# Designing a minibinder against MBD4

Methyl-CpG-binding domain protein 4 (MBD4) is a DNA repair enzyme that removes mismatched bases at CpG sites. The site addressed here is largely helical, with a few loops, and mixes aliphatic and aromatic side chains with polar and charged ones.

Target sequence: MSRSGIKLLEHMRKIGRSVKKILADFFVKFPTPQATLAAEPSDISKILTPLGLQDKKARIILRFCDEYINKNWKYPIQLHGIGKYGNDSYRIFCVNEWKQVSPKDHMLEKYHEWLKTTFR

The starting binder has 68 residues in three helices: MSEFEKIMKKAAKENSTEMIKFLFLFGAEEVYYEKLEELEDIEDEEEYNEKKFEVNGQFLFILFVLIP

In silico complex, binder last:
């Protein structure tokens, strides 16, 4: 491992810890879809600023949360803002239907292959 | 070499996009299971399912908003 490779691995570990902290902080601020829906749109946009497109993302999230709570649905692809990636993730992680899922996302595919080799 | 280490090296060589997706997916999974662990002591099945429904919603939120 070259010196440049060692520094890069250290940088990626730091990013990973930062990502987990950001996710945990979001759960503190918005612990439920109901709490998210009750928040001011500007408060949602503000916390999303580091990701960019924060106003658009806030509108999408608010509509998603409303539909998640109030719409009659079975799979989240029926909800605003959810595509194949989110629907596949839900079926893999939330309802244990991974054997029926064929992910197209490269990283989700990698995880799915791990499940297949681990739990045959 | 672990599958995680291989993915990290590949992402570093190609572009941060796949690395960022992997880190968010991995981090989101860890946070999700930590939240599910908080529900383990709930004995009432209806209360457990209601709490899990809430946690699942925020997990989906994370996937859309935070994973590029």
């Amino acid at each position: 491992m070259s010196r440049s490779g060692i520094k890069l691995l250290e940088h990626m570990r730091k990013i990973g810890r930062s990502v987990k902290k950001i996710l945990a902080d979001f759960f503190v601020k918005f612990p439920t879809p109901q709490a998210t829906l009750a928040a001011e749109p500007s408060d949602i946009s503000k916390i999303l600023t580091p990701l960019g497109l924060q106003d658009k993302k806030a509108r999408i999230i608010l509509r998603f949360c409303d539909e998640y709570i109030n719409k009659n649905w079975k799979y989240p692809i029926q909800l605003h803002g959810i595509g194949k990636y989110g629907n596949d993730s839900y079926r893999i992680f939330c309802v244990n239907e991974w054997k029926q899922v064929s992910p197209k996302d490269h990283m989700l595919e990698k995880y799915h292959e791990w499940l297949k080799t681990t739990f045959r | 070499m672990s599958e995680f280490e291989k993915i990290m090296k590949k992402a570093a060589k190609e572009n941060s996009t796949e690395m960022i997706k992997f880190l968010f997916l991995f981090g989101a999974e860890e946070v999700y299971y930590e939240k599910l662990e908080e529900l383990e002591d709930i004995e009432d099945e209806e209360e457990y399912n209601e709490k899990k429904f809430e946690v699942n919603g925020q997990f989906l939120f994370i996937l859309f908003v935070l994973i590029p």

All structures here come from models, and the effects on binding are predicted by evaluating those models, not measured. Each design is made from, and compared with, the best so far, called the parent.

## The second and third helices

The first design, F22A, ranks about the same as the parent. Binder Phe22 rests against target Met107, and alanine still reaches that residue, so the ring seems to add little in this setting. The parent stays.

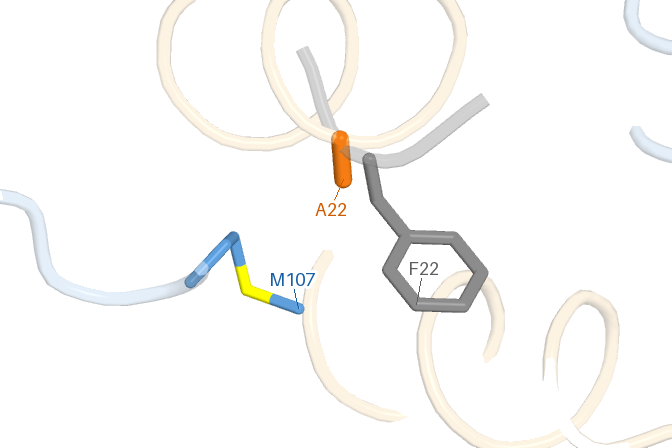
F22A beside target Met107, with the old side chain in gray, the new one in orange and target residues in blue. Dashes in these pictures mark polar contacts in a single prediction; the text follows the consensus of the predictions, so the two can differ.

Combining Q58E and V65E gives a far worse ranking, and the pair is dropped. In the parent, binder Gln58 hydrogen-bonds to target Thr36 and the Phe30 backbone, while binder Val65 sits against target Leu48 and Ile61. The double mutant cannot be placed reliably on the target. Burying a carboxylate is costly, which could explain this, but neither mutation is tested alone.

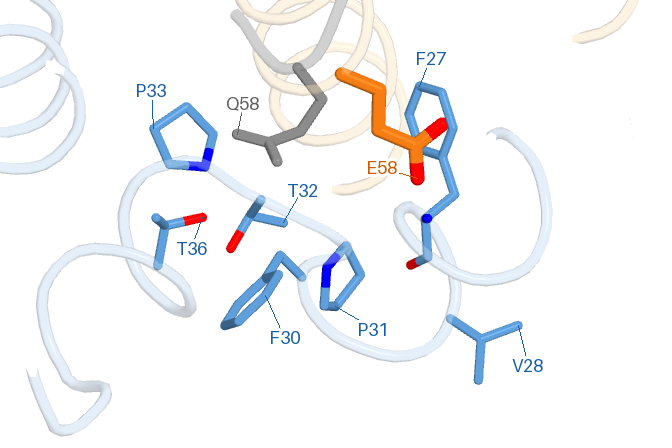
Q58E, overlaid on the parent's pose, near target Phe27, Phe30, Pro31 and Thr36.

M19A leaves the ranking essentially unchanged and is not kept. Binder Met19 lies against target Met12, which alanine only grazes. That contact may be dispensable, or offset by a new one between binder Phe26 and target Tyr111.

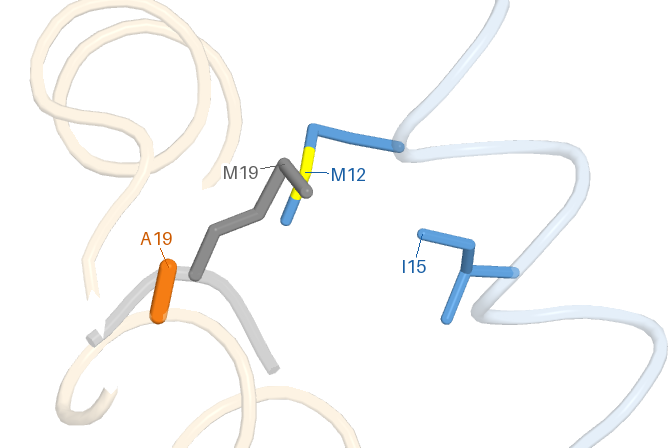
M19A near target Met12 and Ile15.

With L60I, predicted binding is again level, so leucine stays. Both isomers at binder position 60 meet target Phe64, Pro76 and Tyr90, and isoleucine trades target Tyr68 for Ile82. This aromatic pocket appears to accept either shape.

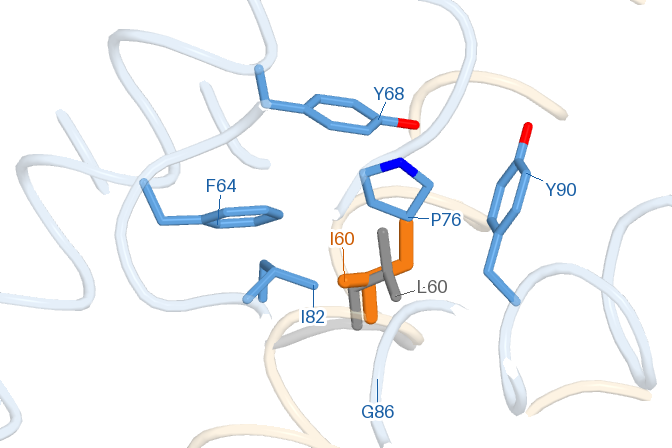
L60I among target Phe64, Tyr68, Pro76, Ile82 and Tyr90.

F61M is predicted to bind better and becomes the parent. The binder's phenylalanine touches target Phe30 and Ile61, whereas methionine reaches Pro33, Thr36, Phe64 and Cys65. A flexible, unbranched chain probably fits recesses that a rigid ring cannot. Nearby, binder Gln58 shifts its hydrogen bond from the backbone of target Phe30 to that of Pro31.

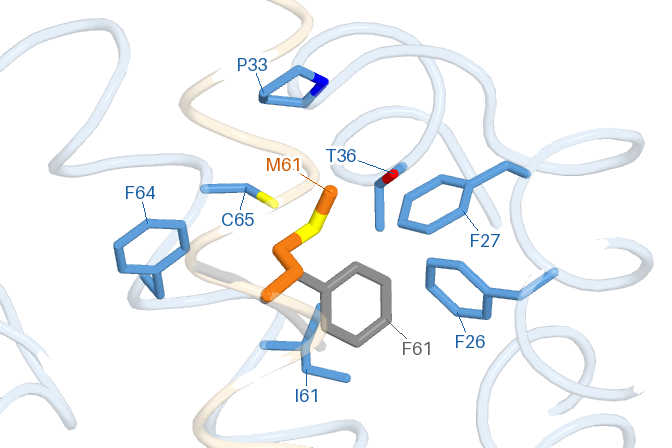
F61M with target Pro33, Thr36, Ile61, Phe64 and Cys65.

The next design, Y32R, ranks better and is carried forward. Binder Tyr32 leans on target Cys94. Arginine keeps that contact and adds a hydrogen bond to the backbone of target Phe93. Its long chain and terminal hydrogen-bond donors plausibly suit a spot that offers both nonpolar surface and a backbone carbonyl.

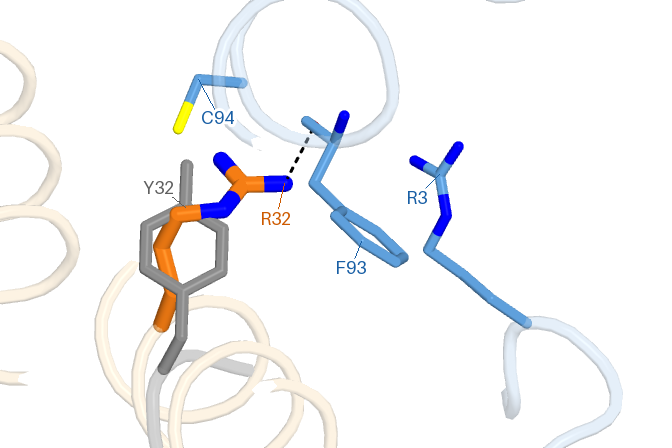
Y32R beside target Phe93 and Cys94.

Together, L23G and F64L rank better, and both enter the parent. Binder Leu23 presses on target Met12 and Ile15, which glycine merely brushes. At binder position 64, leucine gives up target Ile60 but retains Ile61, Phe64, Gly81 and Ile82. Binder Phe26 gains target Met12, and binder Leu60 gains target Ile82. Smaller side chains may let the helices settle closer, though the credit cannot be divided.

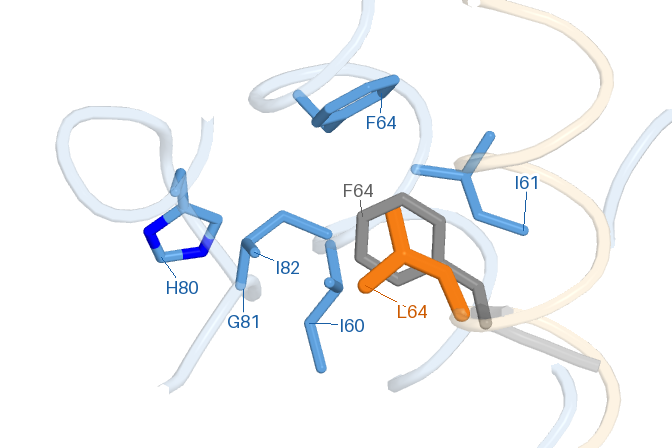
F64L near target Ile60, Ile61, Phe64, Gly81 and Ile82.

## Around target Phe93 and Tyr68

R32L is predicted to bind far worse and is discarded. Leucine at binder position 32 loses both the hydrogen bond to target Phe93 and the contact with Cys94, and finds no stable partner. As a single mutation, it is good evidence that arginine's reach and polar tip matter.

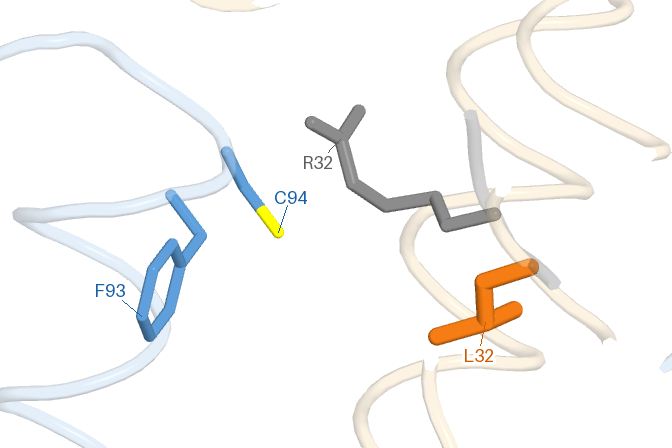
R32L next to target Phe93 and Cys94.

A design carrying R32V and G57Y ranks worse, so the parent stands. Binder Val32 only skims target Phe93, without arginine's hydrogen bond. Binder Tyr57 retains glycine's backbone hydrogen bond to target Tyr68 and adds others to Thr36 and the backbones of Phe30 and Thr32. Losing the arginine is a likely cost, and the tyrosine's own effect remains unresolved.

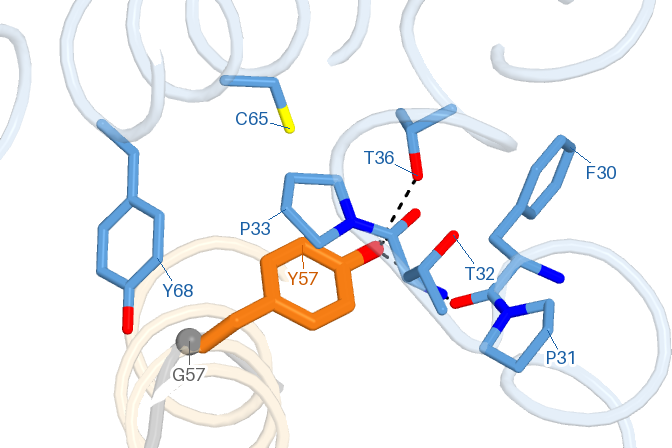
G57Y among target Phe30, Pro31, Thr32, Pro33, Thr36 and Tyr68.

## The patch around target Ile15 and Leu51

L66F makes no appreciable difference to the ranking and is set aside. Binder Leu66 contacts target Leu23 and Leu51, and phenylalanine adds Ile22 and Phe26. Binder Val65 meanwhile loses target Leu48, so the extra bulk may only redistribute the packing.

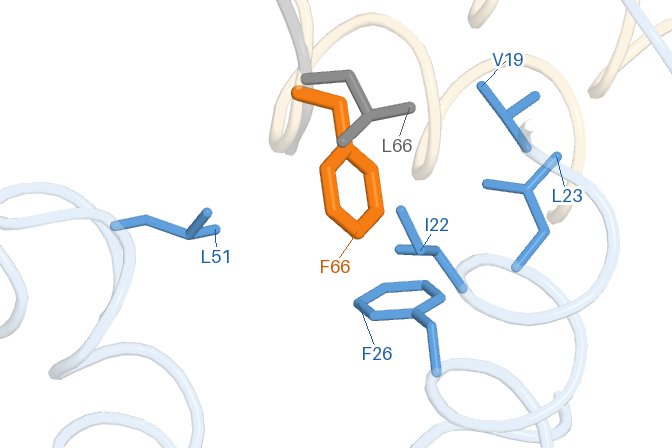
L66F against target Ile22, Leu23, Phe26 and Leu51.

The pair F4L and I67T ranks level with the parent, and neither is kept. Leucine at binder position 4 preserves phenylalanine's contacts with target Ile22 and Leu51. At binder position 67, threonine gives up isoleucine's contact with target Tyr85, and a backbone hydrogen bond to target Lys57 appears.

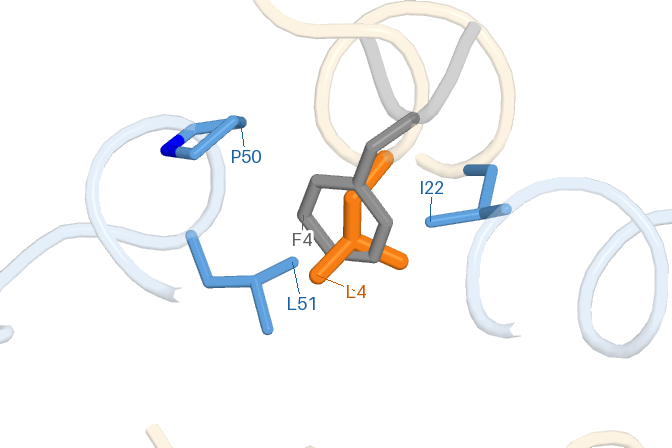
F4L beside target Ile22, Pro50 and Leu51.

G23L with R32K ranks far worse and is rejected. The restored binder Leu23 meets target Ile15, but neighboring binder Phe22 loses target Leu108 and Tyr111. Binder Lys32 touches target Phe93 without hydrogen-bonding to it and no longer reaches Cys94. Positive charge alone may not replace arginine, or the leucine may displace the helix; this design cannot distinguish the two.

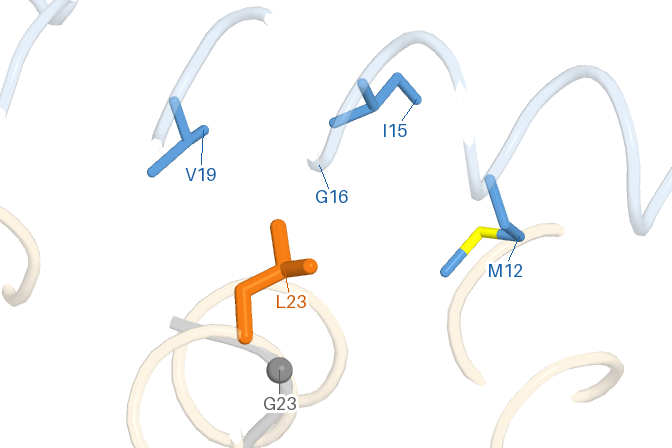
G23L near target Met12, Ile15, Gly16 and Val19.

## Along the third helix

Predicted binding holds steady with L63F, which is not adopted. Binder Leu63 has only glancing contact with target Gly86 and Ser89, while phenylalanine lies against both and against Tyr85. The contacts do not explain why this fuller packing brings no gain.

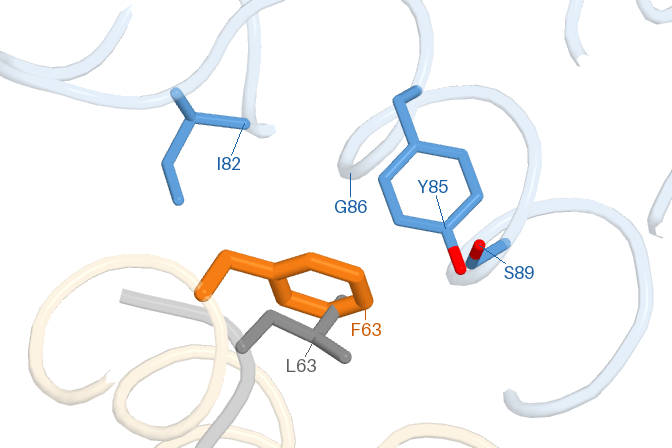
L63F alongside target Tyr85, Gly86 and Ser89.

F24L and G57F together are predicted to bind worse, leaving the parent in place. Either residue at binder position 24 contacts target Val19. Binder Phe57 keeps the backbone hydrogen bond to target Tyr68 and adds packing with Thr32, Pro33, Phe64 and Cys65, yet binder Leu60 loses target Ile82. Both designs with a ring at position 57 rank worse, which suggests crowding, although each carries a second mutation.

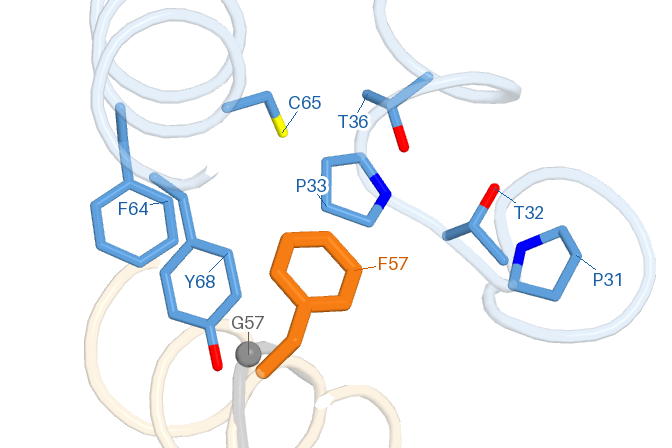
G57F among target Thr32, Pro33, Phe64, Cys65 and Tyr68.

The combination of E14I and L60G ranks far worse and goes no further. Binder position 14 has no persistent target contact before or after. Binder Gly60 loses target Tyr68, Pro76 and Tyr90 and scarcely reaches Phe64 and Ile82. The emptied pocket is the likelier cause, and glycine may also weaken the helix.

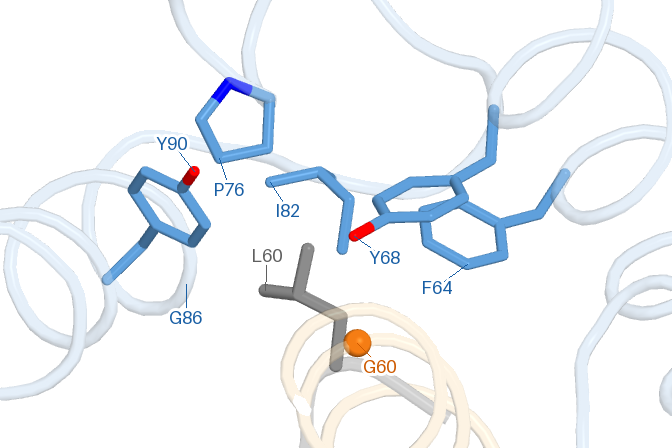
L60G with target Phe64, Tyr68, Pro76, Ile82 and Tyr90.

L64V ranks about as well as the parent, which keeps its leucine. Valine at binder position 64 loses target Gly81 but still meets Ile61, Phe64 and Ile82, so a smaller aliphatic group apparently suffices.

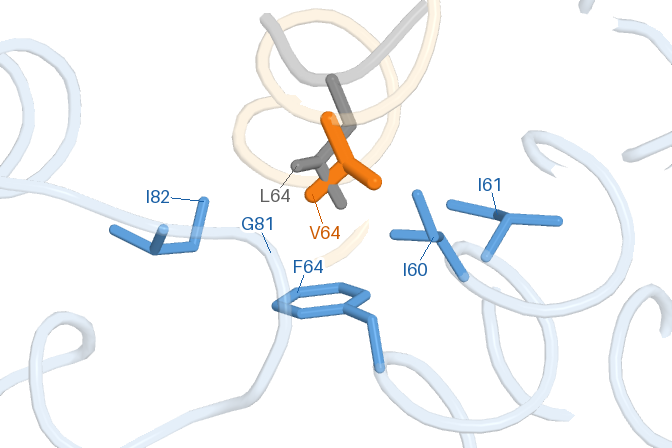
L64V near target Ile61, Phe64, Gly81 and Ile82.

## The first and second helices

A design with E5Q, I7F and E29V ranks better, and all three mutations are kept. Binder Gln5 lightly touches target Pro50, where glutamate had no lasting contact. Binder Phe7 extends isoleucine's contact with target Ile22 to Ile15 and Ser18. Binder Val29 meets target Phe93 as glutamate did, without placing a charge beside the ring, and binder Arg32 gains a hydrogen bond to the target Cys94 backbone. Broader packing and reduced charge could both contribute.

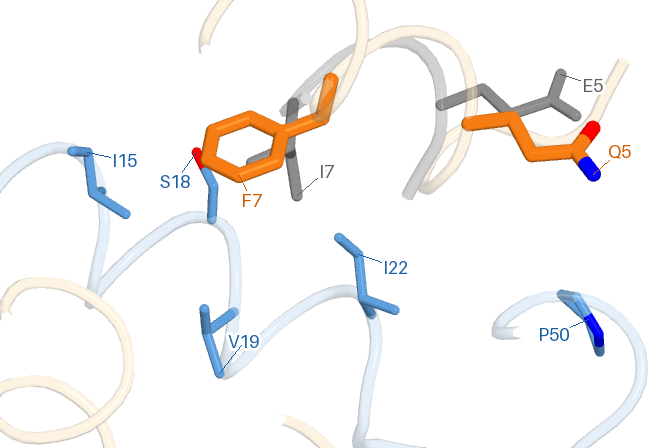
I7F and E5Q with target Ile15, Ser18, Ile22 and Pro50.

## What the target asks of a binder

The best design carries E5Q, I7F, L23G, E29V, Y32R, F61M and F64L. It ranks far better than the start, and its interface is predicted with confidence.

Final sequence: MSEFQKFMKKAAKENSTEMIKFGFLFGAVEVRYEKLEELEDIEDEEEYNEKKFEVNGQFLMILLVLIP

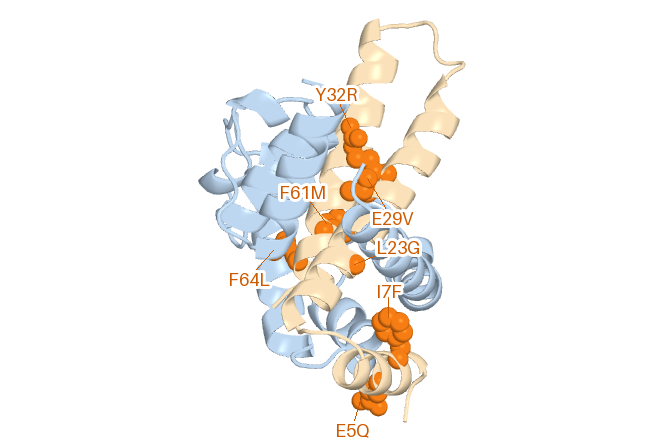
The final complex, with the target in pale blue, the binder in pale orange and side chains that differ from the start as orange spheres.

The predictions favor a hydrophobic face on the binder's third helix: leucine or isoleucine at position 60 for the pocket around target Tyr68 and Tyr90, flexible methionine at 61, and leucine or valine at 64. On the second helix, they favor arginine at 32, hydrogen-bonded to the backbone of target Phe93 and Cys94. Binder Gln5, Phe7, Gly23 and Val29 also belong to better-ranked designs, but only in combinations.

The clearest thing to avoid is leucine in place of binder Arg32. Paired mutations also argue against valine or lysine there, glycine at 60, glutamates at 58 and 65 together, and aromatic rings at 57. Extra bulk at binder positions 63 and 66 adds contacts without improving predicted binding.